Side-chain substitutions in a minibinder for a DUF4158 domain-containing protein

The target is a DUF4158 domain-containing protein from Ktedonobacterales.

Target sequence: MKCQWEHEELIEHWILSAWDQAQVGNKTGATRLGFAVLLKFFQRKGRFPFFKNEIPGGIISFVATQVGVEPSEYLQYDWQGRTIEYHRALIRKALGFKESSQEDAAHATVAHDRSASARTSR

Starting binder sequence: KIIVDLKDAEIKEIETDKGKYIFIRKGKDVYLFLEKDGELYLVGYNKGLDRDYTLEEIVEVFKESPENYQYPLDIEFEIIQ

Co-folded model of the target and the binder:
Amino acid sequence: MKCQWEHEELIEHWILSAWDQAQVGNKTGATRLGFAVLLKFFQRKGRFPFFKNEIPGGIISFVATQVGVEPSEYLQYDWQGRTIEYHRALIRKALGFKESSQEDAAHATVAHDRSASARTSR
Amino acid sequence: KIIVDLKDAEIKEIETDKGKYIFIRKGKDVYLFLEKDGELYLVGYNKGLDRDYTLEEIVEVFKESPENYQYPLDIEFEIIQ
Repeated sequence: MKCQWEHEELIEHWILSAWDQAQVGNKTGATRLGFAVLLKFFQRKGRFPFFKNEIPGGIISFVATQVGVEPSEYLQYDWQGRTIEYHRALIRKALGFKESSQEDAAHATVAHDRSASARTSR
Repeated sequence: KIIVDLKDAEIKEIETDKGKYIFIRKGKDVYLFLEKDGELYLVGYNKGLDRDYTLEEIVEVFKESPENYQYPLDIEFEIIQ
């Protein structure tokens, strides 16, 4: 039962789209993996993780495969400092600009409380 | 190395069968310690929450997967006041 739900969770929420891959860009190693994980987590949950270890290792490995990085590189992604702050800001801007210009475009992959179409409250 | 500055920090503790978990929020930074057998272990942290979450909200996320927070992180810490 849990294995089936974990598989569906990965496929439905943790596959990187072409847009996601474009956001990941030319980052490498730990930076590439950490960014991709933060991006997908934010899309899934509507927030960034409270803790580095909030994200199960199976999800880390699934994302790592898609971006061509060894899963162990995640250990090297610094959960403090300027890099992760920069990545969080980039992700907020990319998704916030998209939502702002389209008024919470309500992507099916965004948290359900923000899944309204292009209409937004003012 | 993680520097945990307790001045003006908000602290919430919960007792569990694995020990006492200590949640510390300092501005936008959060730290999670496990106190067990007289030892203090850093088991979670985040430097830069993206909005003002309450410690109660953070505790609820911990409760969703408490098994993730039973082992020390491989990072050094220093507590200051």

None of these binders has been made or tested; all structures and binding effects are predictions.

Does phenylalanine in place of the binder's Tyr69, a loop residue resting against target Phe51 and Asn53, make a better or a worse binder? A worse one, by prediction, so the starting design remains the parent sequence, on which the next step builds. Phe69 meets target Phe51 and Glu54, while binder Asn68 moves a hydrogen bond from the backbone of target Asn53 to that of Glu54. This rearrangement may be unfavorable in the starting background.

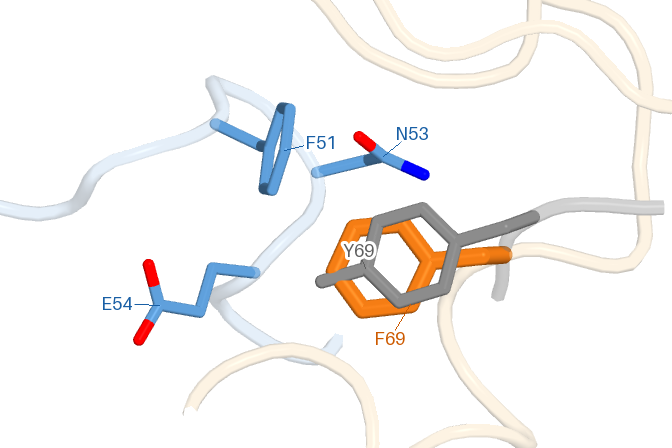
Phenylalanine (new, orange) in place of Tyr69 (old, gray), with target Phe51, Asn53 and Glu54 (blue). These views use one predicted model apiece and draw its polar contacts as dashes; some don't hold up in repeat predictions, and the text doesn't count them.

Good or bad for binding: phenylalanine again in place of Tyr69, plus valines in place of helical Phe62 and loop residue Ile75, neither in steady contact with the target? Very good, the prediction says, and this becomes the parent sequence. Val62 reaches target Phe51, and Phe69 covers target Phe51, Asn53 and Glu54. The smaller valine may let the target's ring settle closer, though neither valine is tried alone.

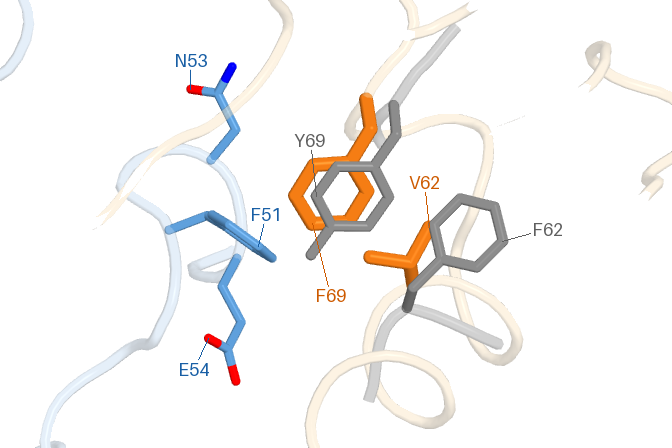
Phenylalanine in place of Tyr69 and valine in place of Phe62, with target Phe51, Asn53 and Glu54.

Do glutamate in place of Lys1, valine in place of Ile14 and isoleucine in place of Val30 give better affinity than the parent sequence has? Only Val30, on strand 4, contacts the target, at Phe51. Predicted affinity is about equal, and the parent stays. Ile30 keeps that contact, and the other two still make none, which may explain the tie.

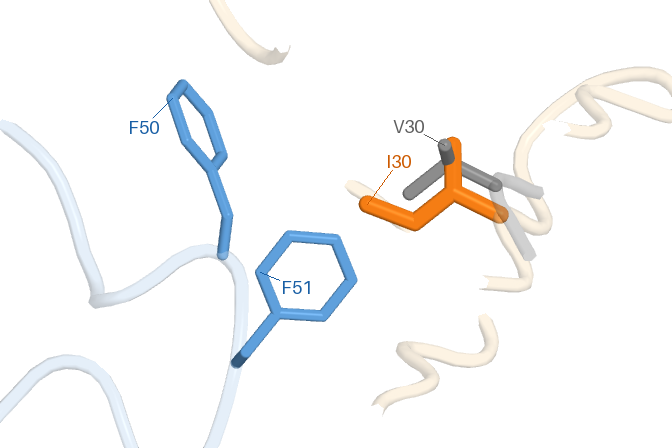
Isoleucine in place of Val30, with target Phe50 and Phe51.

What follows from asparagine in place of Val43, tyrosine in place of Ile58 and arginine in place of Phe69? Val43 grazes target Asn53, helical Ile58 lies against target Phe50 and Phe51, and Phe69 covers target Phe51, Asn53 and Glu54. Predicted binding is greatly reduced, and the variant, which cannot be placed reliably, is dropped. Added bulk and charge may disrupt the hydrophobic surface around the target's two rings.

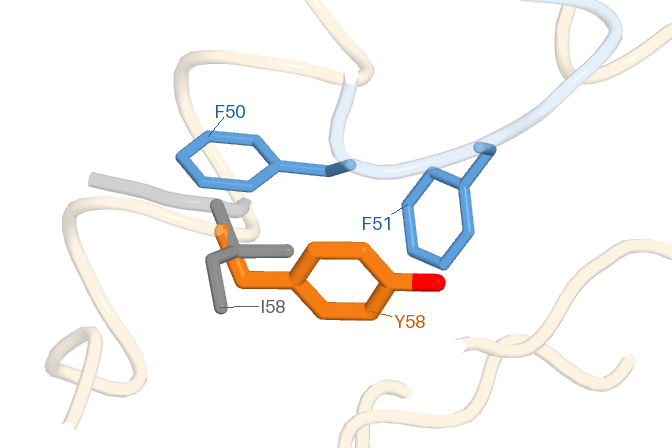
Tyrosine in place of Ile58, overlaid on the parent's pose, with target Phe50 and Phe51.

Is affinity gained or lost with valine in place of Leu32, arginine in place of Lys47 and leucine in place of Phe69? Leu32 and Phe69 both press against target Phe51, while Lys47 skims target Gln80 and Arg88. Much predicted affinity is lost, so the parent stands. No dependable bound arrangement emerges, but shrinking two partners of target Phe51 could leave it poorly covered.

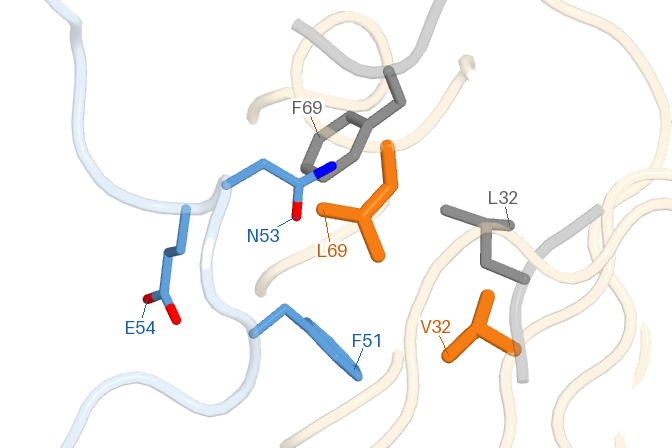
Leucine in place of Phe69 and valine in place of Leu32, with target Phe51, Asn53 and Glu54.

Do alanine in place of Tyr45, tyrosine in place of Phe69 and serine in place of Leu73 cost us anything? Tyr45, on strand 5, leans on target Trp79 and Gln80, Phe69 covers target Phe51, Asn53 and Glu54, and Leu73 brushes target Asn53. Modelled binding holds, and the parent is kept. Ala45 forms a backbone hydrogen bond to target Gln80 and Tyr69 retains all three neighbors, perhaps offsetting the missing ring.

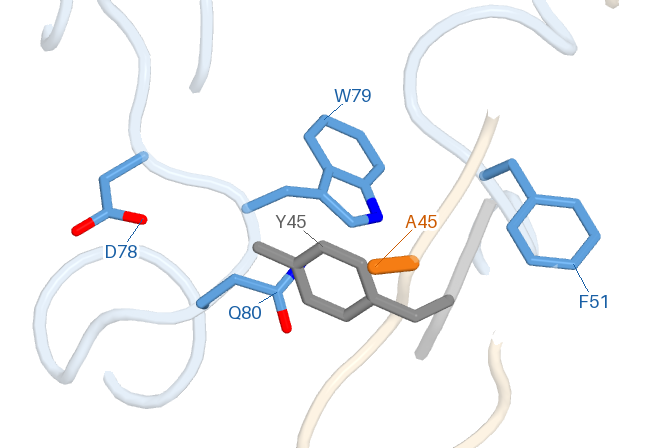
Alanine in place of Tyr45, with target Asp78, Trp79 and Gln80.

Is the binder better or worse with glutamine in place of Asn46, glutamate in place of Asp50 and lysine in place of Glu57? Asn46, on strand 5, hydrogen-bonds to the backbone of target Pro49 and Phe50; the other two make only glancing contacts. It is predicted to be worse and is set aside. Gln46 bonds to target Trp79 instead, Glu50 meets target Phe48, and Lys57 sits near target Arg47. An overlong amide and repulsion between positive charges are both plausible causes.

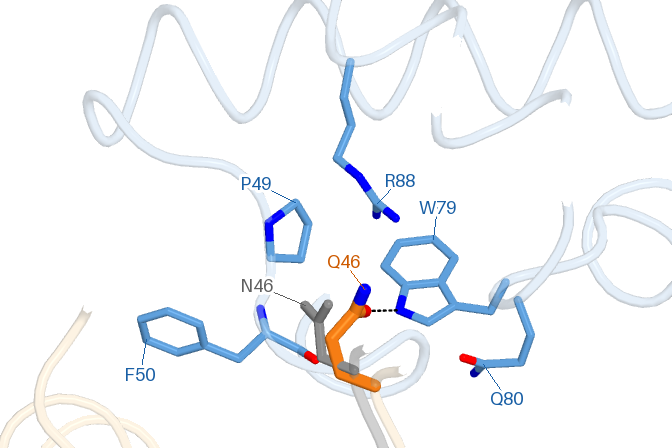
Glutamine in place of Asn46, with target Pro49, Phe50 and Trp79.

Good or bad for binding: lysine in place of Arg25 on strand 3 and isoleucines in place of helical Val59 and Pro66, none of which steadily touches the target? Good, as computed, and all three enter the parent sequence. They still make no steady contact, but binder Tyr45 gains a hydrogen bond to target Asp78, binder Asn46 meets target Trp79, and binder Lys47 pairs backbone to backbone with that tryptophan. The effect seems indirect, perhaps an adjustment of the fold.

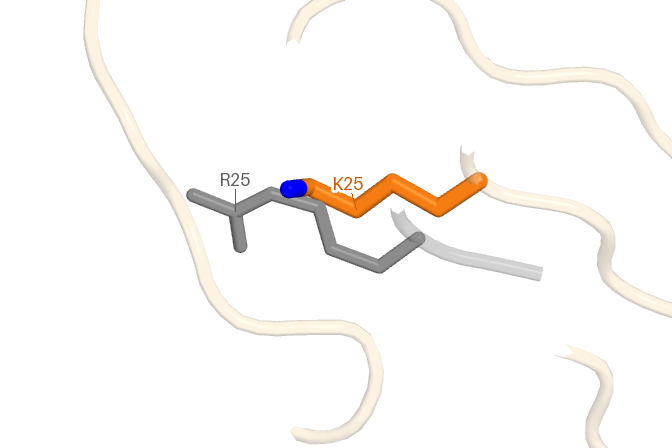
Lysine in place of Arg25, with no target residue near enough to draw.

Do leucine in place of Tyr31, tyrosine in place of Asn46 and proline in place of Glu57 improve on the parent's affinity? Tyr31 grazes target Phe51, Asn46 bonds to the backbone of target Pro49 and Phe50, and Glu57 has no steady partner. No, expected affinity is far poorer, and the variant is discarded. Its placement is uncertain, but tyrosine probably cannot reproduce the small amide's bonds, and proline may disturb the helix.

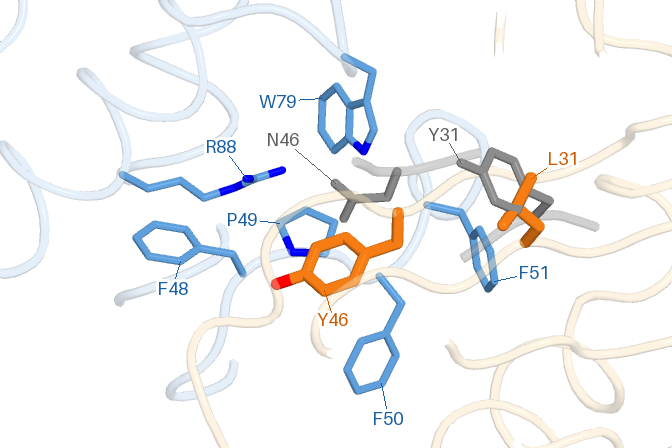
Tyrosine in place of Asn46 and leucine in place of Tyr31, with target Pro49, Phe50, Phe51 and Trp79.

What happens to binding with leucine in place of Lys47, glutamate in place of Asp50 and lysine in place of Leu73? Lys47 holds target Trp79 and Gln80, Asp50 rests on target Phe48, and Leu73 brushes target Asn53. Computed binding falls sharply, leaving the parent unchanged. Glu50 adds a bond to the backbone of target Phe48, but Leu47 keeps only target Gln80, and binder Tyr45 releases target Asp78. Since leucine could form the same backbone bond as lysine, strand 5 has probably shifted.

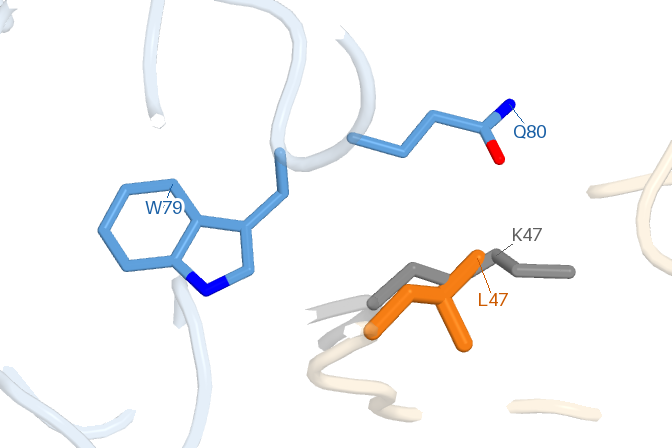
Leucine in place of Lys47, with target Trp79 and Gln80.

Does the binder gain or lose affinity with methionine in place of Ile2, tryptophan in place of Gly48 and arginine in place of Tyr53? Ile2 touches target Gln80, the Gly48 backbone bonds to target Arg88, and Tyr53 lies on target Phe50. It loses heavily in the prediction and is not kept. Arg53 still meets target Phe50, but Met2 loses contact, Trp48 only skims target Glu85 and Arg88, and binder Asn46 releases target Pro49. The loop may need glycine's small size or flexibility.

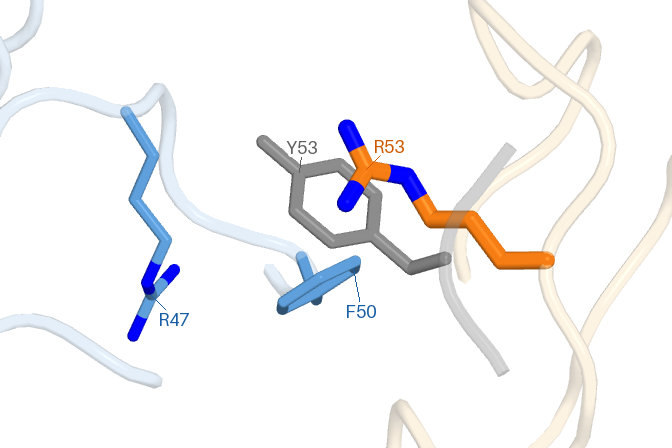
Arginine in place of Tyr53, with target Arg47 and Phe50.

Is there any cost to isoleucine alone in place of Val30, which sits against target Phe51? No, predicted binding improves, and this becomes the parent sequence. Ile30 spans target Phe50 and Phe51, and binder Asn68 gains contacts with target Asn53. The extra carbon probably fills space beside the rings. In the earlier step, the accompanying substitutions or the different parent may have hidden this benefit.

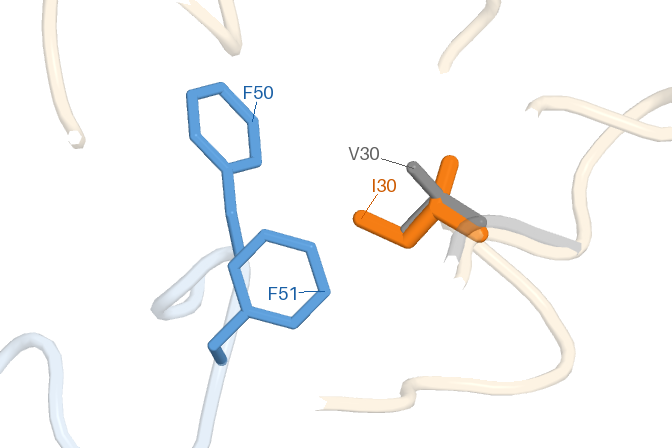
Isoleucine in place of Val30, beside target Phe50 and Phe51.

Do isoleucine in place of Tyr45, glutamate in place of Arg51 and tyrosine in place of Phe69 make a better or a worse binder? Tyr45 engages target Asp78, Trp79 and Gln80, loop residue Arg51 bonds to the backbone of target Gly46, and Phe69 covers target Phe51, Asn53 and Glu54. A far worse one is predicted, so the parent remains. Ile45 keeps only target Gln80, Tyr69 loses target Glu54, and Glu51 switches to a salt bridge with target Arg92. The lost contacts apparently outweigh that bridge.

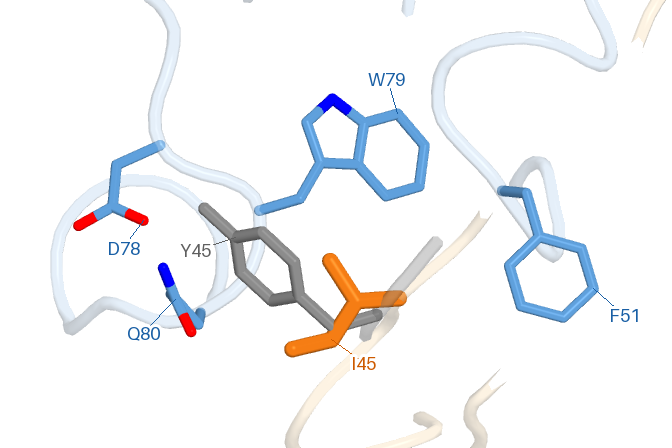
Isoleucine in place of Tyr45, with target Asp78, Trp79 and Gln80.

Good or bad for binding: phenylalanines in place of Tyr31 and Tyr45, with arginine in place of Ser65? Tyr45 bonds to target Asp78, while Tyr31 and Ser65 graze target Phe51 and Glu54 respectively. Bad, as modelled, and none is retained. Arg65 reaches target Pro56, but Phe45 loses target Asp78 and Trp79. The tyrosine hydroxyl may now help anchor strand 5, whereas the parent that tolerates alanine here lacks that bond.

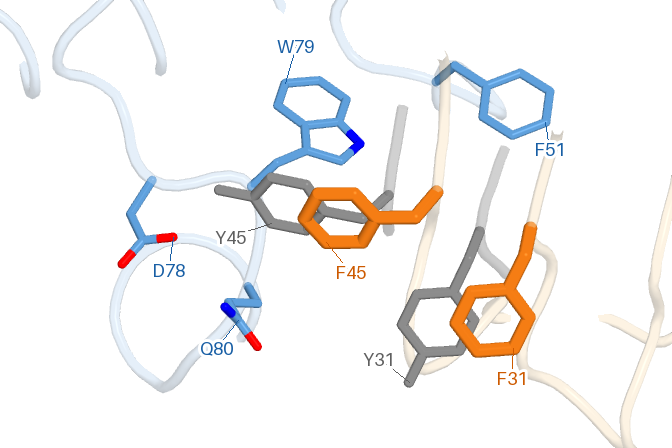
Phenylalanines in place of Tyr45 and Tyr31, with target Phe51, Asp78, Trp79 and Gln80.

Does affinity exceed the parent's with isoleucine in place of Asp50, leucine in place of Ile58 and threonine in place of Asn68? Asp50 touches target Phe48, Ile58 meets target Phe50 and Phe51, and Asn68 hydrogen-bonds with target Asn53. No, predicted affinity is much poorer, and the parent stays. Without a trustworthy bound structure the cause is unclear, though altered packing and loss of the amide are candidates.

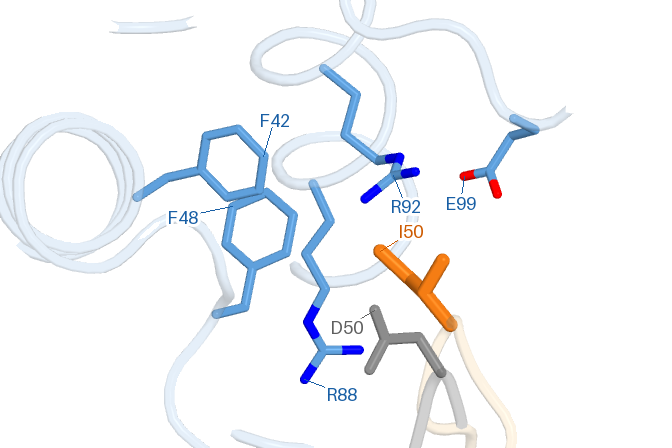
Isoleucine in place of Asp50, with target Phe48, Arg88 and Arg92.

How does binding respond to arginine in place of Gly48, lysine in place of Arg51 and proline in place of Val62? The old residues contact target Arg88, Gly46 and Phe51 respectively. Predicted binding is greatly reduced, and the variant is dropped. Arg48 gains a salt bridge with target Glu85, but Lys51 approaches the like-charged target Arg92 and Pro62 loses target Phe51. Repulsion, a distorted helix or a shifted loop could each contribute.

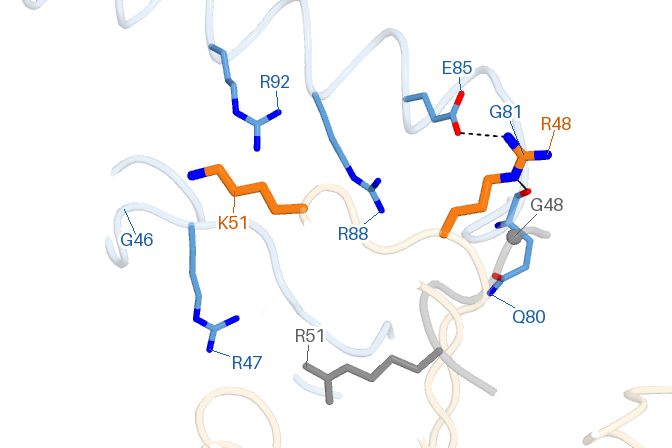
Arginine in place of Gly48 and lysine in place of Arg51, with target Gly46, Glu85, Arg88 and Arg92.

The best design is the parent sequence that emerges when Ile30 is added alone. It also carries Lys25, Ile59, Val62, Ile66, Phe69 and Val75, and is predicted to bind far better than the start, with a confidently modelled interface.

Final binder sequence: KIIVDLKDAEIKEIETDKGKYIFIKKGKDIYLFLEKDGELYLVGYNKGLDRDYTLEEIIEVVKESIENFQYPLDVEFEIIQ

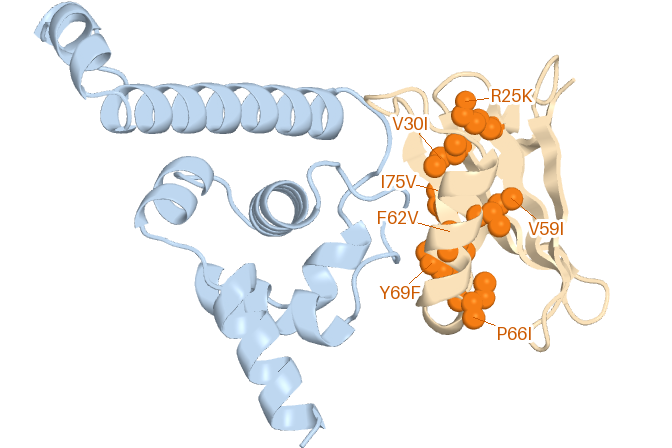
The final complex, with the target pale blue, the binder pale orange and side chains that differ from the start as orange spheres.

The predictions favor a closely fitted hydrophobic surface around target Phe50 and Phe51, supplied by binder Ile30, Leu32, Leu49, Tyr53, Ile58, Val61, Val62 and Phe69. Only Ile30 shows a benefit in isolation, and the value of Phe69 depends on its background. They also favor specific polar partners: the hydroxyl of binder Tyr45 for target Asp78, the short amide of binder Asn46 for the backbone of target Pro49 and Phe50, and binder Asn68 for target Asn53. Binder Lys47 and Gly48 add backbone bonds to target Trp79 and Arg88.

What to avoid is less certain, because it comes from combined substitutions. The predictions disfavor added charge beside target Phe51, larger residues at binder positions 46 and 48, new prolines at binder positions 57 and 62, and lysines near target Arg47 or Arg92. A new salt bridge does not appear to repay the loss of established packing and hydrogen bonds.